Mutating an antibody Fv against a DUF1579 domain protein

The starting design was an antibody Fv whose heavy chain (HC) and light chain (LC) lay across the strands and adjoining loops of a DUF1579 domain-containing protein from Hyphomicrobiales. All structures, and all gains and losses in binding, were computed rather than measured.

Target sequence: MDLYGWLVGSWEMQTVRHLDDGTTEESTGEIHFGWVLEGRAIQDIWIRPKRPAPSTMYGTTLRIFDPGIGGWHIIWSDPLNQDYSRQIGRAEGKDIVQVGEDSRGLKARWRFTEITADSFHWIGEERPSDSDPWQITYEHFARRTGP

Starting design: VH: QVQLQQSDAELVKPGASVKISCKASGYTFTSYPMHWAKQKPEQGLEWIGYIKPVSGLTKYNEKFKGKATLTADKSSSTAYMQLNSLTSEDSAVYFCKRYYPKHWGQGTTLTVSS VL: DIQMTQSPASLSVSVGETVTITCRASENVSFLVAWYQQKQGKSPQLLVYATSFLPDGVPSRFSGSGSGTQYSLKINSLQSEDFGSYYCQHSKSGPYTFGGGTRLEIK

Backbone model:
């Protein structure tokens, strides 16, 4: 039920994008989580790079618990890039695992790992089909900057 | 449990070749790169290279090109490093290491003696 | 190639003291620095990744910091199990070189 409540507040991130040729691109970011819909959902605002640099990503995620499936609906919207996706989130041990498809139709898995009160390691993975292995495309190294 | 089980210590003569194995278990072998490192006694660590098991893509430290060849067998979840034209400078402990989550094998001691 | 210059090469200290080990990169490594601990006869173990993040199970007396070309590992209130060797490594671009190491010995 309270799978994501520990995220409430503000965070800064350092980001690694993994490219197909084995090279990486590094960037910064910030994300802000809060309760919405009178506590029925948690919402974030995700910004990359960290302001005041001009944004190349500026989006929001809405996370809503559904007792009928025992998991959370996850709805990502980034109007800056016209990027929209849906996933289902569940606990997996100490981690949170979110699985679905991105706007290109690729299978996507977003994981919160190494979670503490003030930090987490976020892993973004994708695969072309369910028979292919997951491959890391993004990592976010996040620290809390405020309540 | 993630495990990287490396092959046993080797004692070989100069000029020979050796192939060190690193068998992975407890995770999806093809999802993460496998790195290799060398450590001589009383010395630091040197990065040798990595392989992406999904594709066979390799990257090498220039110092080890021609000396080391990295391969992977998806069906047995095993990464391999072959070392050629061995000399006493190749005597060391060799480690495999997974990229994520970071985890080291137990090491394989190679002794090259005349 | 990016070189990692680690200092000091060795350090003799007592239990309970605070220790700082540094690595200087020859060029910007953009937070992509890890620290490892190695006990004699054992494989290295990850202590810190991405400059300052501690994997689960690593004691909070360890901390990492730095940016650009300067990085540090700090051990507060040193314990007897902390003696051994310490290495930094960058993962900015290949080759992913290690620092020369620091041997931490009991005084």
């Amino acid at each position: 039920m309270d799978l994501y409540g520990w995220l409430v507040g503000s965070w800064e991130m350092q980001t690694v994008r993994h490219l197909d040729d084995g090279t990486t691109e590094e960037s910064t970011g910030e994300i802000h989580f809060g309760w919405v819909l009178e506590g029925r959902a948690i919402q974030d605002i995700w910004i990359r790079p960290k302001r005041p640099a001009p944004s190349t990503m500026y989006g929001t995620t809405l996370r809503i618990f559904d007792p009928g499936i025992g998991g959370w609906h996850i709805i990502w919207s980034d109007p800056l890039n016209q990027d929209y996706s849906r996933q289902i989130g569940r606990a997996e041990g100490k981690d949170i695992v979110q699985v679905g498809e991105d706007s290109r139709g690729l299978k996507a898995r977003w994981r919160f790992t190494e979670i503490t009160a003030d930090s987490f390691h976020w892993i973004g993975e994708e695969r072309p089909s369910d028979s292919d292995p997951w491959q890391i495309t993004y990592e976010h190294f996040a620290r809390r900057t405020g309540p | 449990q993630v495990q990287l089980q490396q092959s046993d210590a080797e004692l070989v003569k100069p000029g020979a070749s050796v192939k060190i194995s690193c068998k992975a278990s407890g995770y999806t072998f093809t999802s993460y790169p496998m790195h290799w490192a060398k450590q001589k006694p009383e010395q630091g660590l040197e990065w040798i290279g990595y392989i992406k098991p999904v594709s066979g893509l390799t990257k090498y430290n220039e110092k080890f090109k021609g000396k080391a060849t990295l391969t992977a067998d998806k069906s047995s979840s095993t990464a391999y490093m072959q070392l050629n034209s061995l000399t006493s400078e190749d005597s060391a402990v060799y480690f495999c290491k997974r990229y994520y989550p970071k985890h080291w094998g137990q090491g394989t001691t190679l002794t090259v003696s005349s | 190639d990016i070189q990692m210059t680690q200092s000091p090469a060795s350090l003799s200290v007592s239990v309970g003291e605070t220790v700082t080990i540094t690595c200087r990169a020859s060029e910007n490594v953009s937070f992509l620095v890890a620290w490892y601990q190695q006990k004699q006869g054992k494989s290295p173990q990850l202590l810190v990744y991405a400059t300052s993040f501690l994997p689960d199970g690593v004691p909070s007396r360890f901390s990492g910091s730095g940016s650009g070309t300067q990085y540090s590992l700090k051990i507060n209130s040193l314990q007897s199990e902390d003696f051994g060797s310490y290495y930094c490594q960058h993962s900015k671009s290949g080759p992913y070189t290690f620092g020369g190491g620091t041997r931490l010995e009991i005084k």

Numbering runs sequentially along each chain, and residues without an HC or LC label belong to the target. LC Phe31, LC Tyr49, LC Ala50 and LC Phe53 gathered around Phe141. Nearby, LC Ser52 hydrogen-bonded to Arg143, while LC Asp56 and LC Lys92 formed salt bridges with Lys94 and Glu26, respectively. HC Thr30, HC Ser31 and HC Tyr32 lined the stretch from Pro133 to Ile136. In CDR-H3, HC Tyr99 rested against His18, and HC Tyr100 covered His121, Ile123 and Ile136.

In the HC S31N plus HC Y100R mutant, the predicted hold on the target was far weaker than in the starting design. HC Ser31 had hydrogen-bonded to the Trp134 backbone, and HC Tyr100 had covered a largely nonpolar patch. The mutant could not be placed reliably. A charge beside two isoleucines may have been costly, but the effects of the two mutations could not be separated.

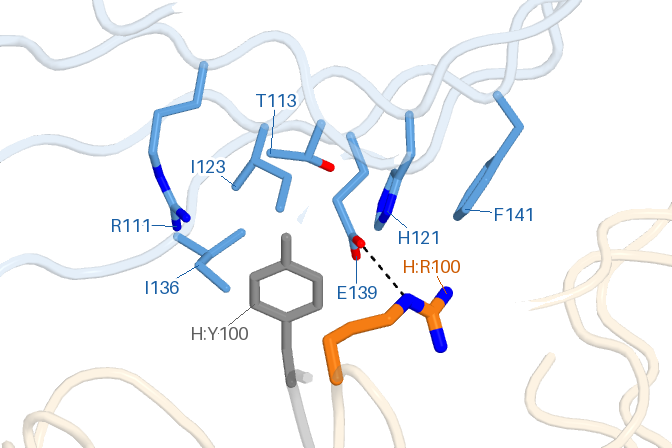
HC Y100R is shown near His121, Ile123 and Ile136, with the old side chain gray, the new one orange and target residues blue. Throughout, dashed lines are the polar contacts of just the one model drawn; some don't hold up in repeat predictions, and the text doesn't count them.

Against the parent, meaning the best design so far, HC S31D with HC V54D lost heavily on predicted binding. HC Asp31 traded the Trp134 hydrogen bond for a salt bridge with Arg109, while HC Asp54 kept the valine's contact with Pro133 but not Gln135. Among other shifts, HC Thr30 lost its backbone hydrogen bond to Gln135. The new charge pair apparently could not make up for a loosened fit along this stretch.

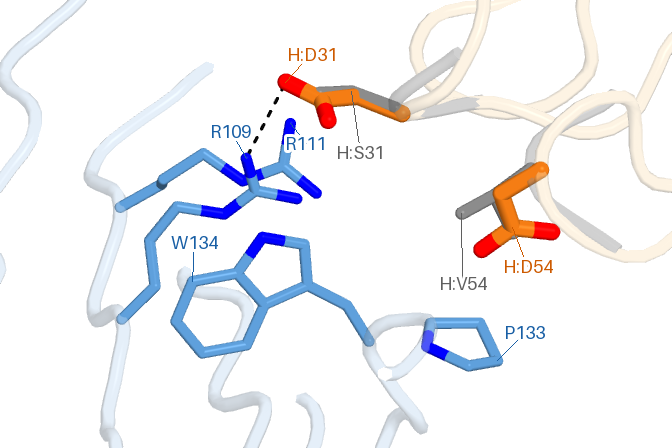
HC S31D and HC V54D are shown near Arg109, Pro133 and Trp134, with the parent laid onto the new pose.

HC Y99R with LC S30Y yielded a binder expected to grip far less firmly than the parent. The original residues had touched His18 and Glu26, respectively. No dependable pose emerged for the mutant, so its contacts could not explain the loss.

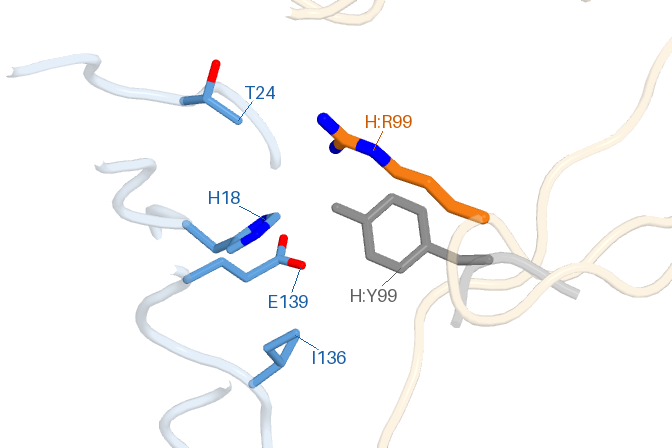
HC Y99R is shown with His18, Thr24, Ile136 and Glu139.

The binder with HC Y100L was predicted to outbind the parent, and became the new parent. Leucine kept the tyrosine's packing against Ile123 and Ile136 but gave up His121, and HC Tyr32 lost a hydrogen bond to Glu125. Those losses did not explain a gain, though a smaller aliphatic side chain may have fitted the two isoleucines more comfortably.

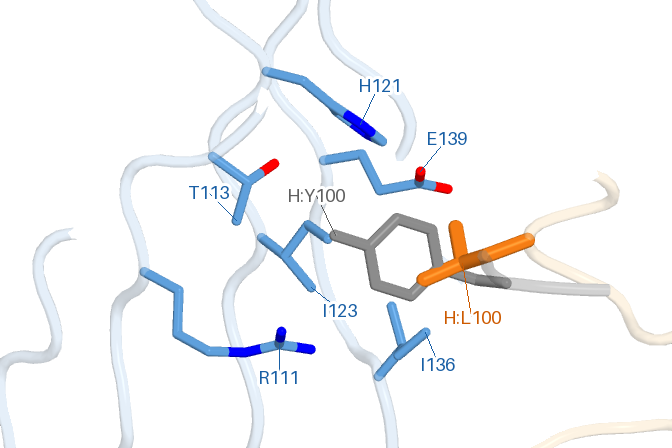
HC Y100L is shown with His121, Ile123 and Ile136.

With HC S31N and HC Y99R, the modelled binder held the target far less firmly, and its placement was uncertain. In the parent, HC Ser31 bonded to the Trp134 backbone, while HC Tyr99 lay against Ile136 and hydrogen-bonded to His18 and Glu139. Arginine could in principle pair with Glu139, but perhaps could not replace a ring that both packed and bonded. Neither mutation was tested alone.

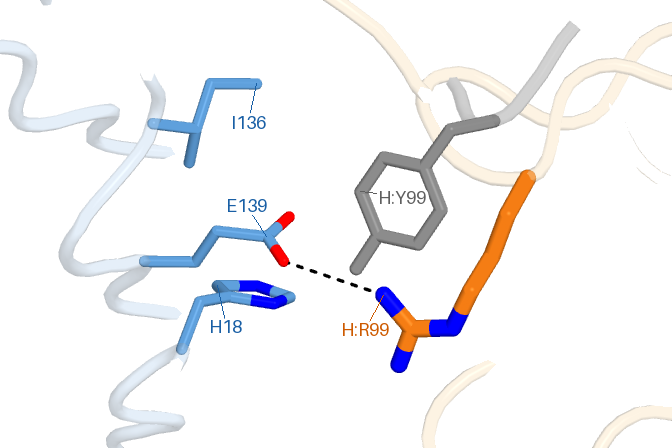
HC Y99R is shown beside His18, Ile136 and Glu139.

In the LC S52P mutant, the computed hold was far weaker. Serine had hydrogen-bonded to Arg143 through both backbone and side chain, whereas proline merely rested against it. LC Phe31 also lost Val16 and Glu26, although LC Leu32 reached Val16 and HC Leu57 reached Asp21. Proline has neither a hydroxyl nor a backbone NH, and it restricts loop shape, which plausibly cost this polar anchor.

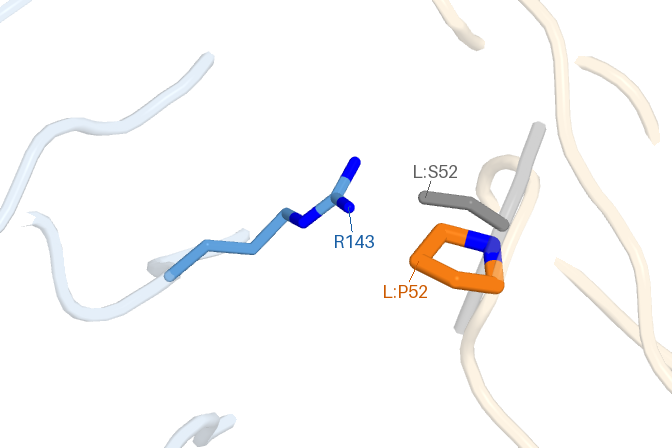
LC S52P is shown beside Arg143.

Against the parent, HC T28D with HC L57I was predicted to lose by a wide margin. HC Thr28 had grazed Pro133, and the aspartate only brushed Arg109 and Trp134. HC Leu57 had skimmed Asp20 through Gly22, and the isoleucine made no lasting contact. The damage seemed indirect: HC Thr30 lost Pro133 and its bond to Gln135, and HC Ser31 lost its bond to Trp134.

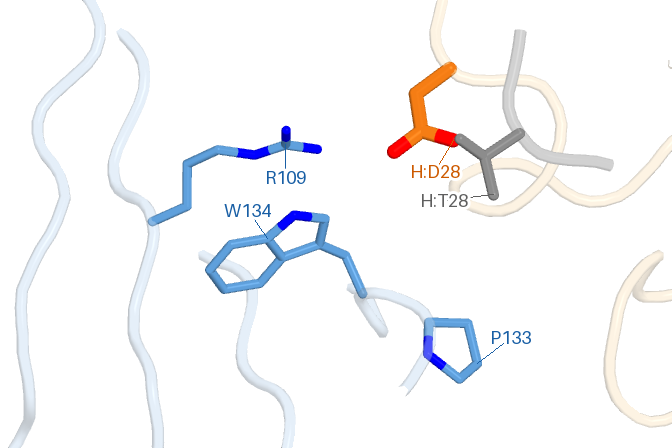
HC T28D is shown with Arg109, Pro133 and Trp134.

LC Y49S with LC S52L yielded a far looser predicted grip. LC Tyr49, a framework residue, had packed against His121 and Phe141, and LC Ser52 had bonded to Arg143. With no trustworthy pose, the cause could only be inferred: the pair removed both an aromatic ring and a hydrogen-bonding hydroxyl, and either loss might have mattered.

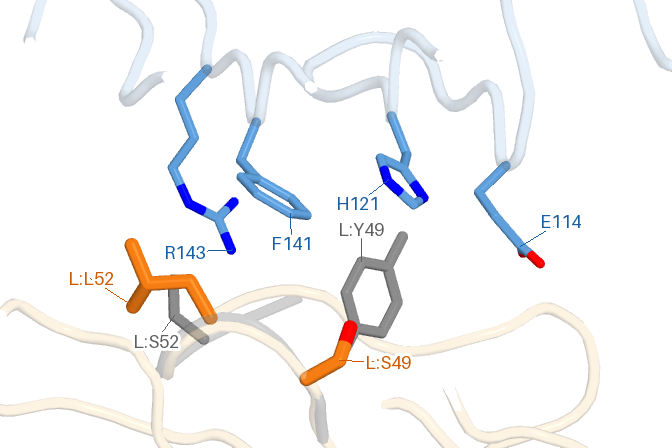
LC Y49S and LC S52L are laid onto the parent's pose near His121, Phe141 and Arg143.

The binder with LC F53I was expected to fall far short of the parent. Phenylalanine had spanned Ser119, Phe141 and Ala142, but isoleucine reached only Phe141. Both are hydrophobic, so the ring's breadth and flatness probably mattered on this strand surface.

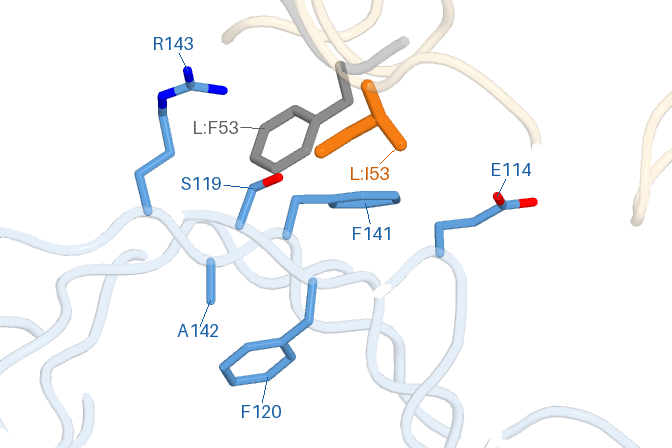
LC F53I is shown with Ser119, Phe141 and Ala142.

With HC L100E and LC S30A, the binder was predicted to hold the target less firmly. HC Glu100 gave up the leucine's packing against Ile123 and Ile136 and scarcely reached His121, while LC Ala30 touched Glu26 as serine had. A carboxylate facing a nonpolar patch was the likelier cause, although it was not isolated.

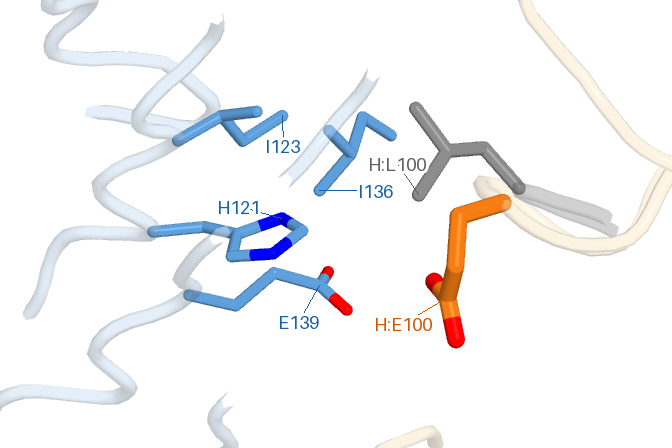
HC L100E is shown with His121, Ile123, Ile136 and Glu139.

In the HC L100I plus LC S52I mutant, the modelled hold was far weaker. The parent's residues had engaged the two target isoleucines and Arg143, respectively, but the mutant found no convincing pose. Every mutant lacking LC Ser52 had fared badly, which cast suspicion on that change, though isoleucine's branching close to the backbone might also have hurt at HC position 100.

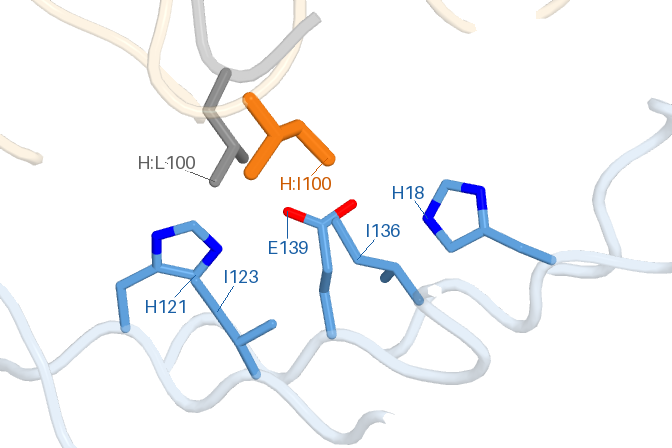
HC L100I is shown with His121, Ile123 and Ile136.

Against the parent, LC S30Y alone lost on predicted binding. Tyrosine touched Glu26 just as serine had, so the contacts offered no explanation. The loss was smaller than when this mutation accompanied HC Y99R, hinting that the arginine had added harm, although the parents differed.

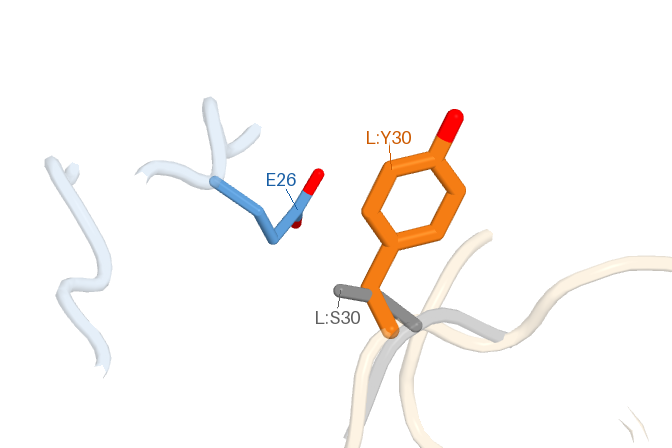
LC S30Y is shown beside Glu26.

LC F53V yielded a binder computed to grip far less firmly than the parent. The ring that had covered Ser119, Phe141 and Ala142 was gone, and the mutant could not be positioned with confidence. Together with LC F53I, this suggested that smaller, branched side chains could not fill the site.

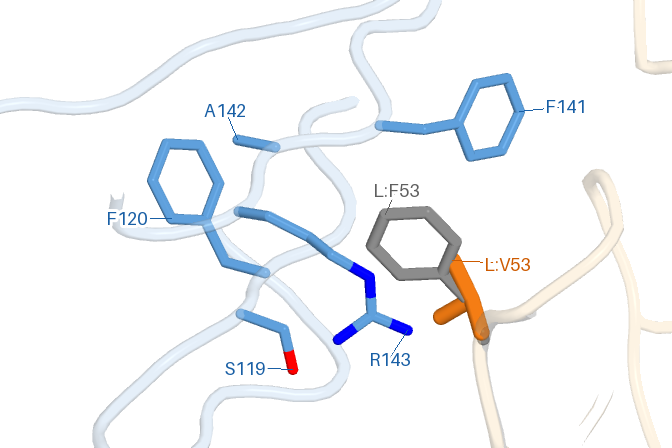
LC F53V is laid onto the parent's pose near Ser119, Phe141 and Ala142.

The binder with HC F29L and HC P101A was predicted to outbind the parent, and both mutations were carried forward. Neither position made steady contact with the target before or after. Elsewhere, HC Leu57 settled against Asp21 and HC Leu100 left Ile136. The mutations may have altered how the heavy-chain loops sat, but the contacts did not establish why the pair helped, or which member mattered.

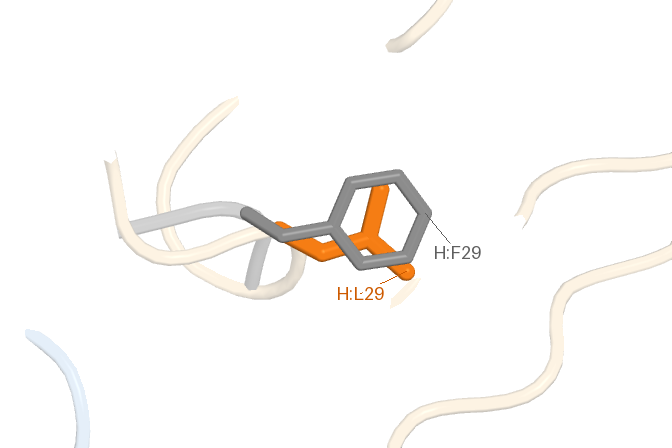
HC F29L is shown, with no target residue close enough to be drawn.

With HC V54Y and LC G94V, the binder was expected to hold the target more firmly, and both mutations were kept. In the parent, HC Val54 touched only Gln135. Tyrosine retained that contact, packed against Pro133 and hydrogen-bonded to Asp132. LC position 94 made no steady contact as either glycine or valine. A ring against proline and a hydroxyl near aspartate offered a plausible explanation, but an indirect contribution from LC G94V could not be excluded.

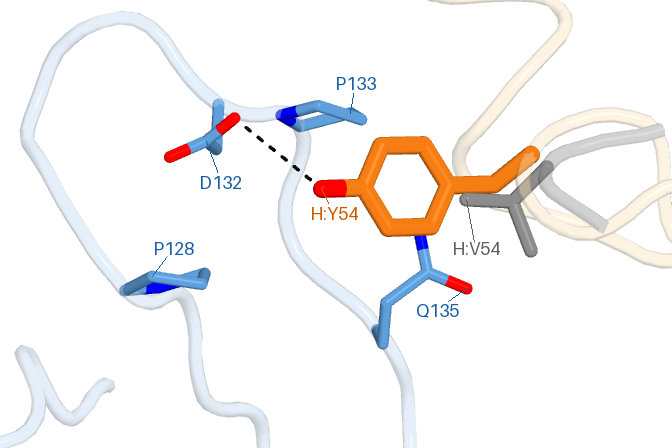
HC V54Y is shown with Pro128, Asp132, Pro133 and Gln135.

The best design overall therefore carried HC F29L, HC V54Y, HC Y100L, HC P101A and LC G94V. Its predicted binding was far better than that of the starting design, and its interface was modelled with confidence. HC Leu100 now lay against His121, while HC Tyr50 and HC Lys59 hydrogen-bonded to the backbones of Gly22 and Asp21, respectively.

Final design: VH: QVQLQQSDAELVKPGASVKISCKASGYTLTSYPMHWAKQKPEQGLEWIGYIKPYSGLTKYNEKFKGKATLTADKSSSTAYMQLNSLTSEDSAVYFCKRYLAKHWGQGTTLTVSS VL: DIQMTQSPASLSVSVGETVTITCRASENVSFLVAWYQQKQGKSPQLLVYATSFLPDGVPSRFSGSGSGTQYSLKINSLQSEDFGSYYCQHSKSVPYTFGGGTRLEIK

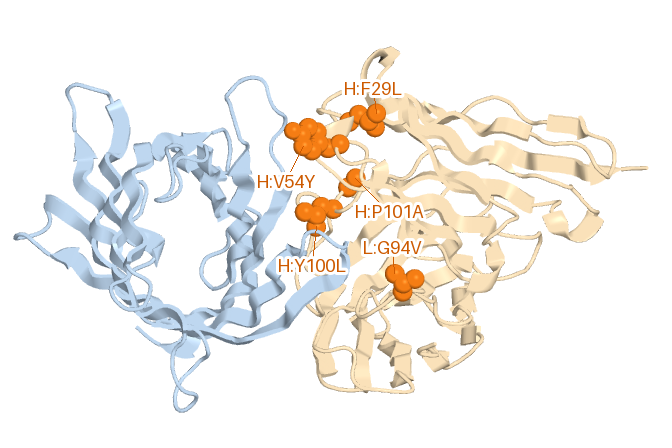
The whole final complex is shown with the target pale blue, the binder pale orange and the side chains that differ from the start as orange spheres.

On this target, the predictions favored aromatic cover around Phe141 from LC Phe31, LC Tyr49 and LC Phe53, with the clearest evidence for the ring of LC Phe53. They favored a small hydrogen-bonding serine at LC position 52 opposite Arg143, and serine over tyrosine at LC position 30. The salt bridges from LC Asp56 and LC Lys92 persisted but were never tested. On the heavy chain, they favored leucine at position 100 and, on evidence from paired mutations, tyrosines at positions 54 and 99 and intact hydrogen bonds from HC Thr30 and HC Ser31.

The predictions argued against shrinking LC Phe53 or replacing LC Ser52. They also disfavored every mutant that added a charge at HC position 28, 31, 54, 99 or 100, even one that gained a salt bridge, although each of those mutants carried two changes.